The target is an Hpt domain-containing protein from Gammaproteobacteria, or possibly one domain of it: MSVIDQEHAISLLGGHEVIYKKILQKFIDSVDAGSYSFTANDVNGDFDAVARIIHSVKGVSENVGAMKVKELAVVLDQQAKDHLTNDIISGIDGYNAAMAEACNEIRQILSL

The starting binder is a nanobody (VHH): EVQLVESGGGLVQAGGSLRLSCVASGIFNADHINAWYRQPPGNERDWVATIVDGGTYYADSVKGRFTVSRDNAKNTLYLQMNSLEPEDTATYYCWDVSSSIWGQGTLVTVSS

Co-folded model of the target and the binder:
């Protein structure tokens, strides 16, 4: 089973694979820049920044087709709205693992 | 959190022009990927155009007539629509692909 649902993601872009590959590259660039990373210290220190990251990941994960990342981000986003800091912290390792898996497959799709 | 509000729709004669705007309540930057969709009466929502950093892409039906652009300083996405045809009649939606957020839509009616 593919980690990345390319067919779903490409359909959102009018079926244009060239645009999809650009979206994948921008996603990888953002991951490499640390744009989607946060720690337990961030949750306790700059909660609003973490909430914004989680909300962004919820959207971009569907756009790239990382549906497991999206499922986790939906849960984390609700926890952020409810200010459930301990639950968010408990979910960081699972989030990081799903993100790493998605990124590995995206790099393969892009031949990186 | 990004919220999107479209405007600029209205009634226009065939051959005319309209400029749609989509104002974001959050920050647009080079990392954002934005799209316009349209939904003709009684039909499904169709992709129109996408803007990514360094590139714009269009559905075949609008190439050469429509131009998507973005002013990140004003947090505004634009769709310039020229040489309008009755088949362009639809509700036009802006979409922040990066965060997967839709606007409420603005109606464009092109009369013959």
């Amino acid at each position: 089973m593919s980690v990345i649902d390319q067919e779903h993601a490409i359909s959102l872009l009018g079926g244009h694979e060239v645009i999809y590959k650009k979206i994948l590259q921008k996603f990888i660039d953002s991951v490499d820049a640390g744009s989607y990373s946060f720690t337990a210290n961030d949750v306790n220190g700059d909660f609003d920044a973490v909430a914004r990251i989680i909300h962004s990941v919820k959207g971009v994960s569907e756009n790239v087709g990382a549906m497991k990342v999206k499922e986790l981000a939906v849960v984390l986003d609700q926890q952020a709205k409810d200010h459930l800091t301990n639950d968010i912290i408990s979910g960081i390792d699972g989030y990081n693992a799903a993100m790493a898996e998605a990124c590995n497959e995206i790099r393969q799709i892009l031949s990186l | 959190e990004v919220q999107l509000v479209e405007s600029g729709g209205g009634l226009v004669q065939a051959g005319g022009s309209l400029r749609l705007s989509c104002v974001a309540s959050g920050i647009f930057n080079a990392d954002h990927i934005n799209a316009w969709y349209r939904q003709p009466p009684g039909n499904e929502r169709d992709w129109v155009a996408t803007i990514v950093d360094g590139g714009t892409y269009y559905a075949d039906s609008v190439k050469g007539r429509f131009t998507v652009s973005r002013d990140n300083a004003k947090n505004t996405l634009y769709l310039q629509m020229n040489s309008l045809e009755p088949e362009d009649t639809a509700t036009y939606y802006c979409w922040d692909v990066s965060s997967s957020i839709w606007g409420q839509g603005t109606l464009v009616t092109v009369s013959s």

Residues are numbered sequentially along each chain, not by an antibody scheme. The site is mostly helical. One part runs from Leu12 to Ser30 of the target and mixes nonpolar side chains with Lys22 and Lys26. Another runs from Arg52 to Asn63, and Tyr36 lies in a loop between them.

At the start, the binder's Ile33 in CDR1 rests against target Ile23 and Lys26, while Thr50 and Tyr57 in CDR2 meet target Ile19. From the framework, Trp47 covers target Leu13, Gly14 and His16, and Tyr37 hydrogen bonds to the backbone of target Leu12. In CDR3, Val97 lies against target Asn63 and bonds to it through its own backbone, and Ser100 sits on target Gly59.

Each design mutates the template, meaning the best binder so far, and is compared with it. All structures and outcomes are model predictions, untested by experiment.

Design 1, S98L, is superior to the starting binder by the score. Ser98 in CDR3 only grazes target Gly59, Val60 and Asn63, whereas leucine packs against target Lys26. Lysine has a long hydrocarbon stem beneath its charged tip, which probably makes it a good partner for leucine. The binder's Asp53 also gains a salt bridge to target Lys22. The mutation enters the template.

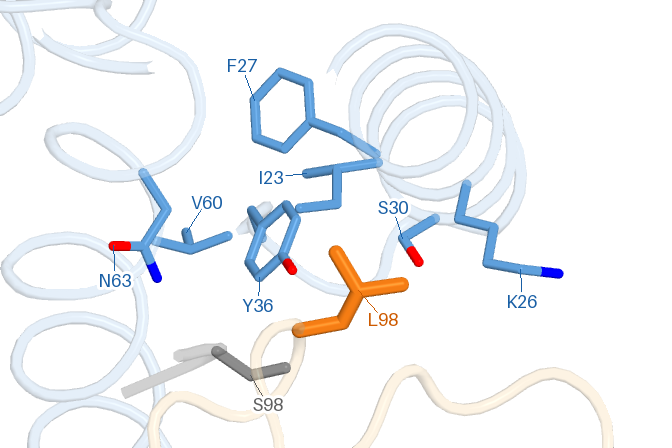
S98L, with the old side chain in gray, the new one in orange and target residues, including Lys26, Phe27 and Val60, in blue. In every panel, a dashed line is a polar contact in that particular model; the text counts only contacts that most of the models share.

Design 2 introduces S100G, and the modelled interface improves. The serine's packing on target Gly59 gives way to light contact with Ser56, Gly59 and Val60, while the binder's Trp47 gains contact with target Ile19. Glycine has no side chain and allows unusual backbone angles, so it may help CDR3 settle against the helix. Gly100 is kept.

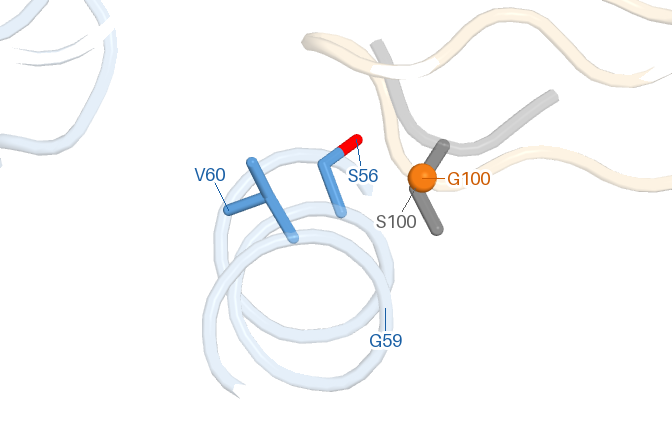
S100G beside target Ser56, Gly59 and Val60.

With Y58R, design 3 scores about the same as the template. Tyr58 in CDR2 merely brushes target His16, and arginine makes no persistent contact. The position seems too peripheral for this exchange to matter, and tyrosine stays.

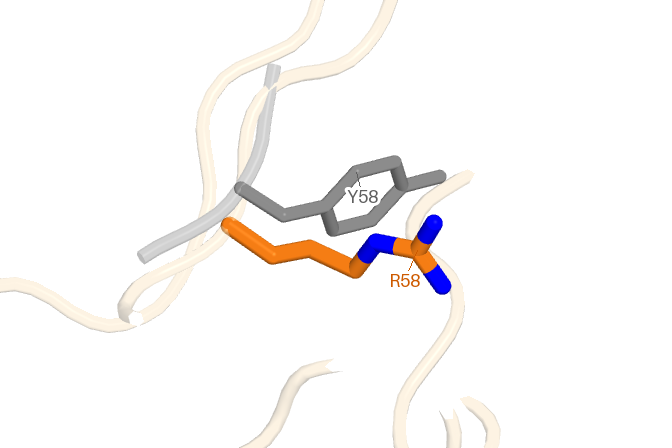
Y58R, with no target residue near enough to be drawn.

Design 4 carries V52Q and is far inferior by the score. Glutamine in this CDR2 position still packs on target Lys22, as valine does, but the binder loses Asp53's salt bridge to that lysine and Trp47's contact with target Ile19. A longer, polar side chain may disturb the fit of its neighbors even while preserving its own contact. Val52 is retained.

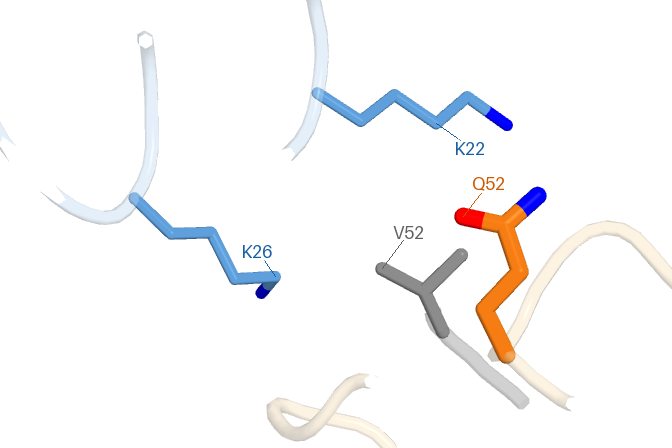
V52Q beside target Lys22 and Lys26.

In design 5, I33T, the modelled interface deteriorates. The binder's Ile33 spans target Ile23 and Lys26, but threonine reaches only Ile23. Although both residues branch at the beta carbon, threonine is shorter and carries a hydroxyl, so it probably covers this nonpolar surface less well. The template is unchanged.

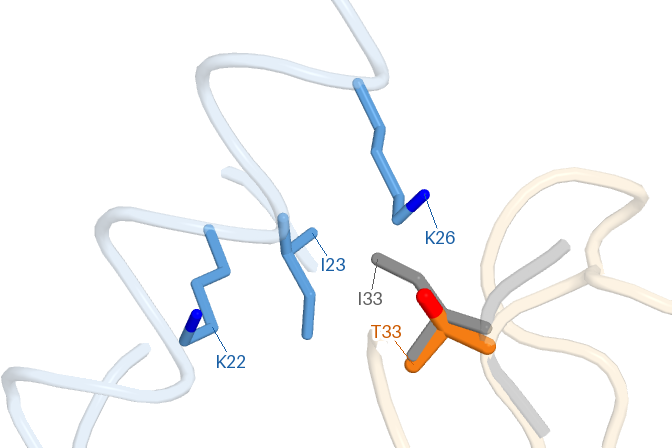
I33T near target Lys22, Ile23 and Lys26.

Design 6 combines V52A+L98I+G100N and is inferior by the score. Ala52 scarcely reaches target Lys22. In the template, Leu98 packs on target Lys26 and Phe27 and makes a backbone hydrogen bond to target Tyr36; isoleucine keeps Lys26 and adds Ile23 but gives up the other two. Asn100 rests on target Gly59 and bonds to its backbone. Other contacts come and go, with the bridge from binder Asp53 to target Lys26 among the losses. This design cannot apportion blame among its mutations, and none is kept.

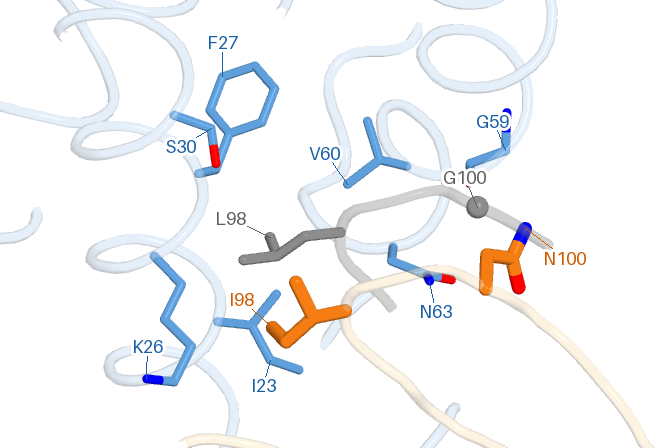
L98I and G100N among target Ile23, Lys26, Phe27, Gly59 and Asn63.

The modelled interface improves with S99R in design 7. Serine and arginine at this CDR3 position make the same backbone hydrogen bond to target Ser56, and the one gain is a hydrogen bond from binder Trp95 to target Asn63. The effect may be indirect, since the contacts show no role for the new side chain. Arg99 joins the template.

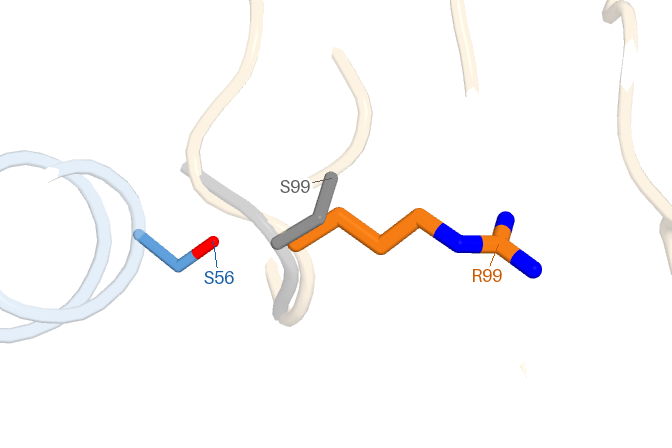
S99R beside target Ser56.

Design 8, H32Y+V52A+G100N, is far inferior by the score. In CDR1, Tyr32 just touches target Lys26, where histidine has no stable contact. Ala52 exchanges valine's packing on target Lys22 and Lys26 for a glancing contact with Lys22, and Asn100 lies on target Gly59. Despite some gains elsewhere, the binder loses Asp53's bridge to target Lys22, Trp95's packing on target Gly59 and Glu1's on target Arg52. The causes again cannot be separated, and the set is discarded.

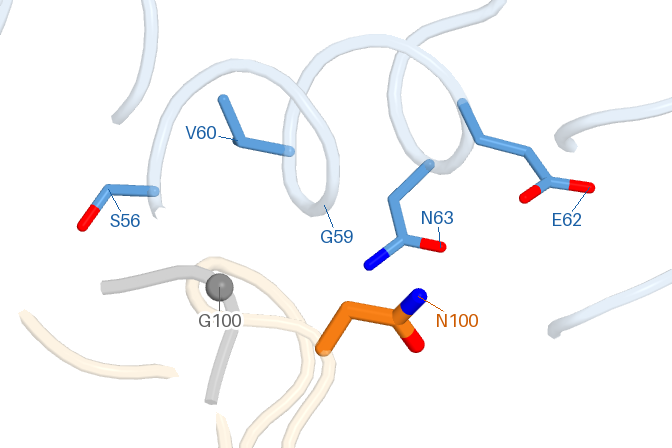
G100N near target Ser56, Gly59, Val60, Glu62 and Asn63.

Design 9 makes the mutation V97F, and the modelled interface deteriorates. Phenylalanine keeps valine's contacts with target Ile23 and Asn63 and extends to Leu13, but binder Trp95 loses its hydrogen bond to Asn63. The ring may crowd this part of the site, which shows that an added contact need not be a benefit. Valine stays.

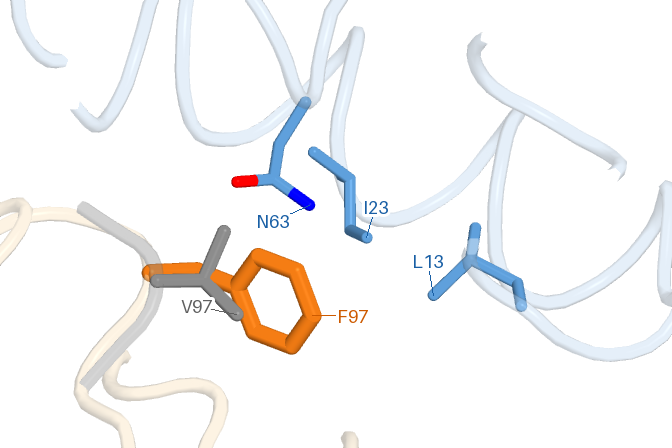
V97F among target Leu13, Ile23 and Asn63.

V52A alone, in design 10, is far inferior by the score. Alanine barely reaches target Lys22 and leaves Lys26. The binder also loses Asp53's bridge to Lys22 and the packing of Trp47 and Tyr57 on target Ile19 and Val18, respectively. New contacts from binder Asp31 to Lys26 and Ile33 to Lys22 do not compensate. This mutation could by itself account for design 8. With glutamine also disfavored, the position appears to need a compact nonpolar side chain large enough to reach the lysine stems, and Val52 remains.

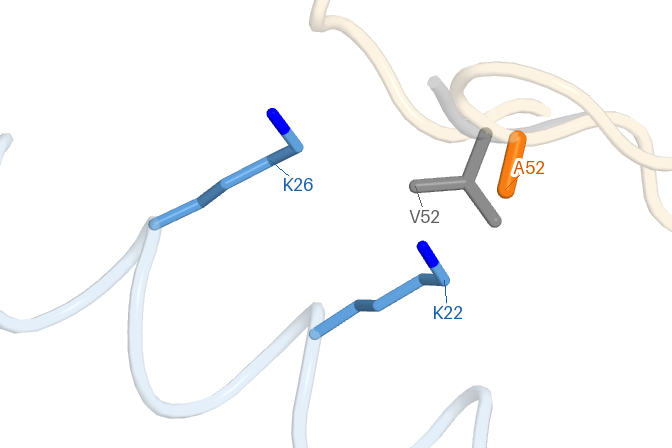
V52A beside target Lys22 and Lys26.

Design 11 isolates L98I, and the modelled interface deteriorates sharply. Isoleucine preserves the contact with target Lys26 and the backbone bond to target Tyr36 but misses Phe27. Binder Asp31 gains a salt bridge to Lys26, while Tyr57 leaves target Val18 and Trp95 loses its bond to target Asn63. Leucine and isoleucine are isomers, so shape is the likely difference: leucine branches farther from the backbone, which may let it reach Phe27. Leu98 is retained.

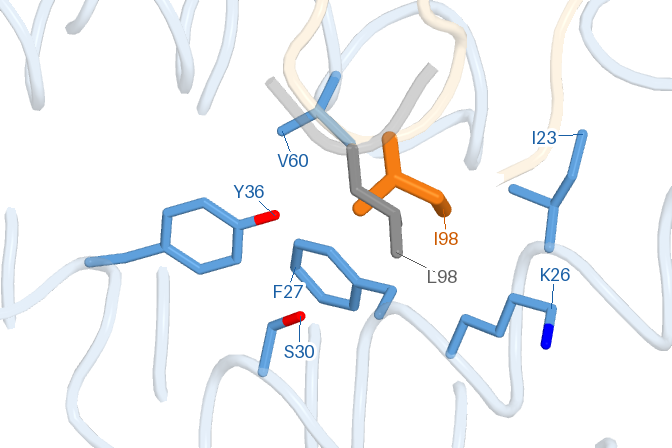
L98I near target Ile23, Lys26, Phe27 and Tyr36.

Design 12, A30D, is superior by the score. Ala30 in CDR1 makes only faint contact with target Lys26, whereas Asp30 hydrogen bonds to it through the binder's backbone. The aspartate forms no salt bridge, though it may steady the loop or benefit from the nearby positive charge. It is carried forward.

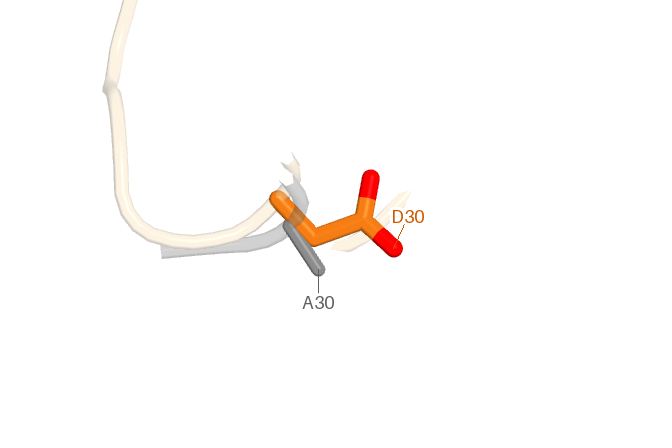
A30D, with no target residue close enough to appear.

With L98Y in design 13, the modelled interface deteriorates greatly. Tyrosine only skims target Phe27, Ser30, Tyr36 and Val60, losing leucine's close packing and backbone bond. Binder Asp31 gains a bridge to target Lys26, but Asp30's bond to that lysine disappears, along with Trp95's packing on target Gly59 and Val97's on target Asn63. The rigid ring probably cannot fit where leucine does, and it is rejected.

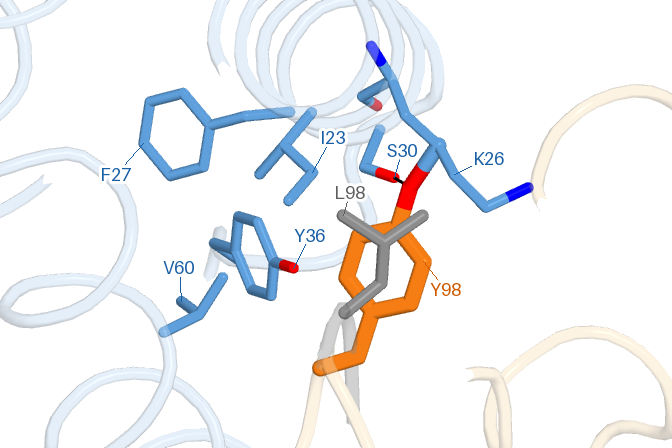
L98Y near target Lys26, Phe27, Ser30, Tyr36 and Val60.

Design 14 introduces I33S and is far inferior by the score. Serine loses target Ile23 and hardly touches Lys26, while binder Tyr57 and Val97 come away from target Val18 and Asn63, respectively. The order of isoleucine, then threonine, then serine suggests that the penalty grows as nonpolar bulk is removed. Ile33 stays.

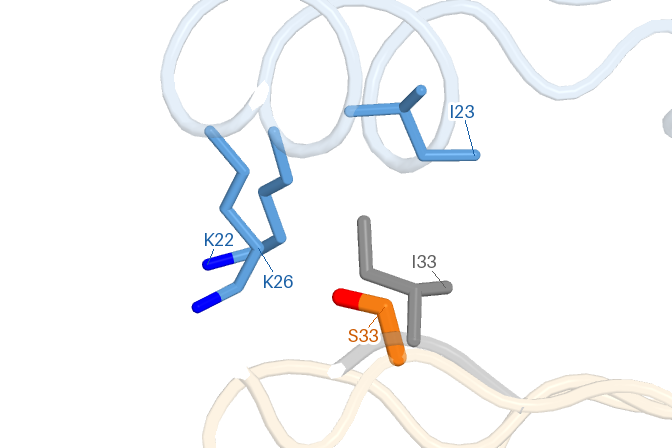
I33S near target Lys22, Ile23 and Lys26.

In design 15, F28I+H32Y+V97T, the modelled interface improves. Neither CDR1 position has a lasting target contact before or after mutation. Threonine, which is close to valine in shape, packs on the same target residues, Ile23 and Asn63. The contacts do not explain the gain, and no single mutation can be credited. All three enter the template.

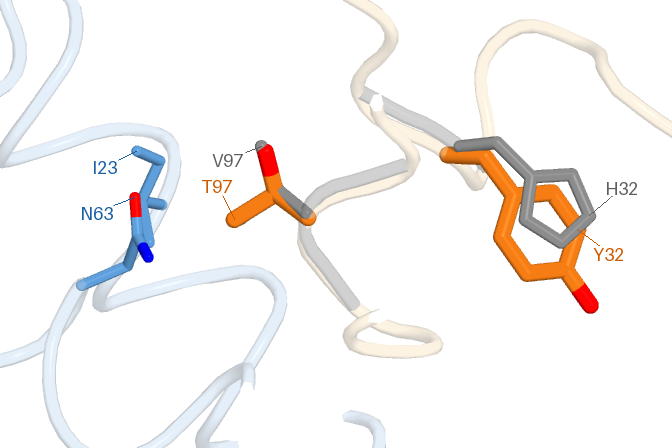
V97T and H32Y, with target Ile23 and Asn63.

Design 16, T97Y, is inferior by the score. Like phenylalanine before it, tyrosine adds target Leu13 to the contacts with Ile23 and Asn63. Both aromatic residues fare worse than the small branched ones they replace, suggesting that space here is limited. Thr97 is kept.

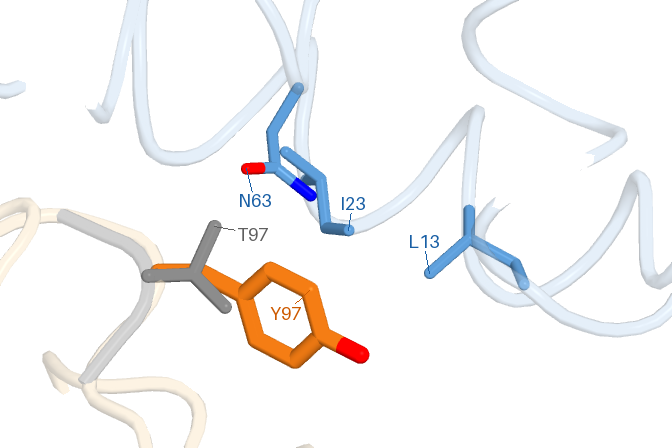
T97Y among target Leu13, Ile23 and Asn63.

Design 17 applies L98Y to the updated template and is far inferior by the score. Tyrosine now packs on target Tyr36 but forfeits the backbone bond to it and the contacts with Lys26 and Phe27. Binder Asp30 loses its bond to target Lys26, and Thr97 leaves target Asn63. The mismatch thus appears in two backgrounds, and leucine remains.

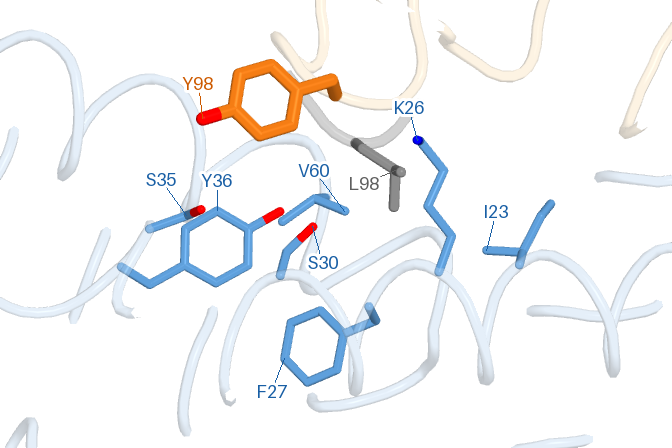
L98Y near target Lys26, Phe27, Ser35 and Tyr36.

Design 18 carries R99K, and the modelled interface deteriorates markedly. Lysine keeps the positive charge and the backbone bond to target Ser56, although binder Asp30 loses its bond to target Lys26. Charge alone therefore seems not to be arginine's advantage, but the local contacts leave so large a drop unexplained. Arg99 is retained.

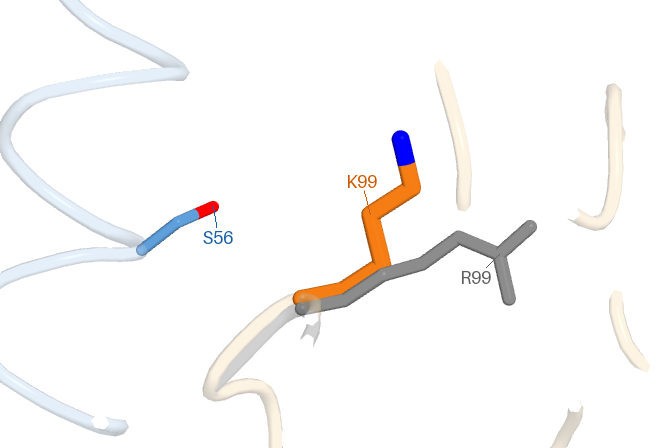
R99K beside target Ser56.

The best binder is design 15, which carries F28I+A30D+H32Y+V97T+S98L+S99R+S100G. It is far superior to the starting nanobody by the score, and its interface is predicted with confidence.

Its sequence is: EVQLVESGGGLVQAGGSLRLSCVASGIINDDYINAWYRQPPGNERDWVATIVDGGTYYADSVKGRFTVSRDNAKNTLYLQMNSLEPEDTATYYCWDTLRGIWGQGTLVTVSS

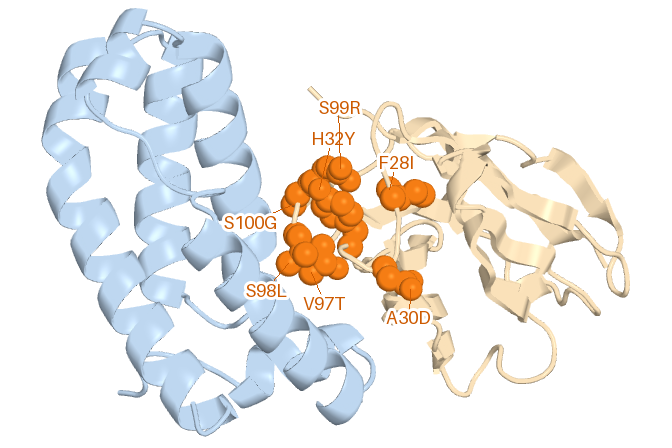
The final complex, with the target in pale blue, the binder in pale orange and the side chains that differ from the start as orange spheres.

For this target, the predictions favor closely fitted nonpolar side chains along the helix bearing Lys22, Ile23, Lys26 and Phe27. Three binder positions stand out: Ile33 across target Ile23 and Lys26, Val52 on target Lys22, and Leu98 against target Lys26 and Phe27, with its backbone bonded to target Tyr36. The two lysines offer both packing surface and charge, and the binder's Asp53 forms salt bridges to both while Asp30 adds a backbone bond to Lys26. The binder's Tyr37, Trp47, Thr50 and Tyr57 hold the target's Leu12 to Ile19 stretch, though their alternatives remain unexplored.

Against the helix bearing target Ser56, Gly59 and Asn63, where binder Trp95 also packs, the predictions favor a small branched residue at binder position 97, arginine at 99 and glycine over serine at 100. They disfavor smaller polar residues at 33, alanine or glutamine at 52, aromatic rings at 97 or 98, and even the seemingly conservative exchanges of leucine for isoleucine at 98 and arginine for lysine at 99.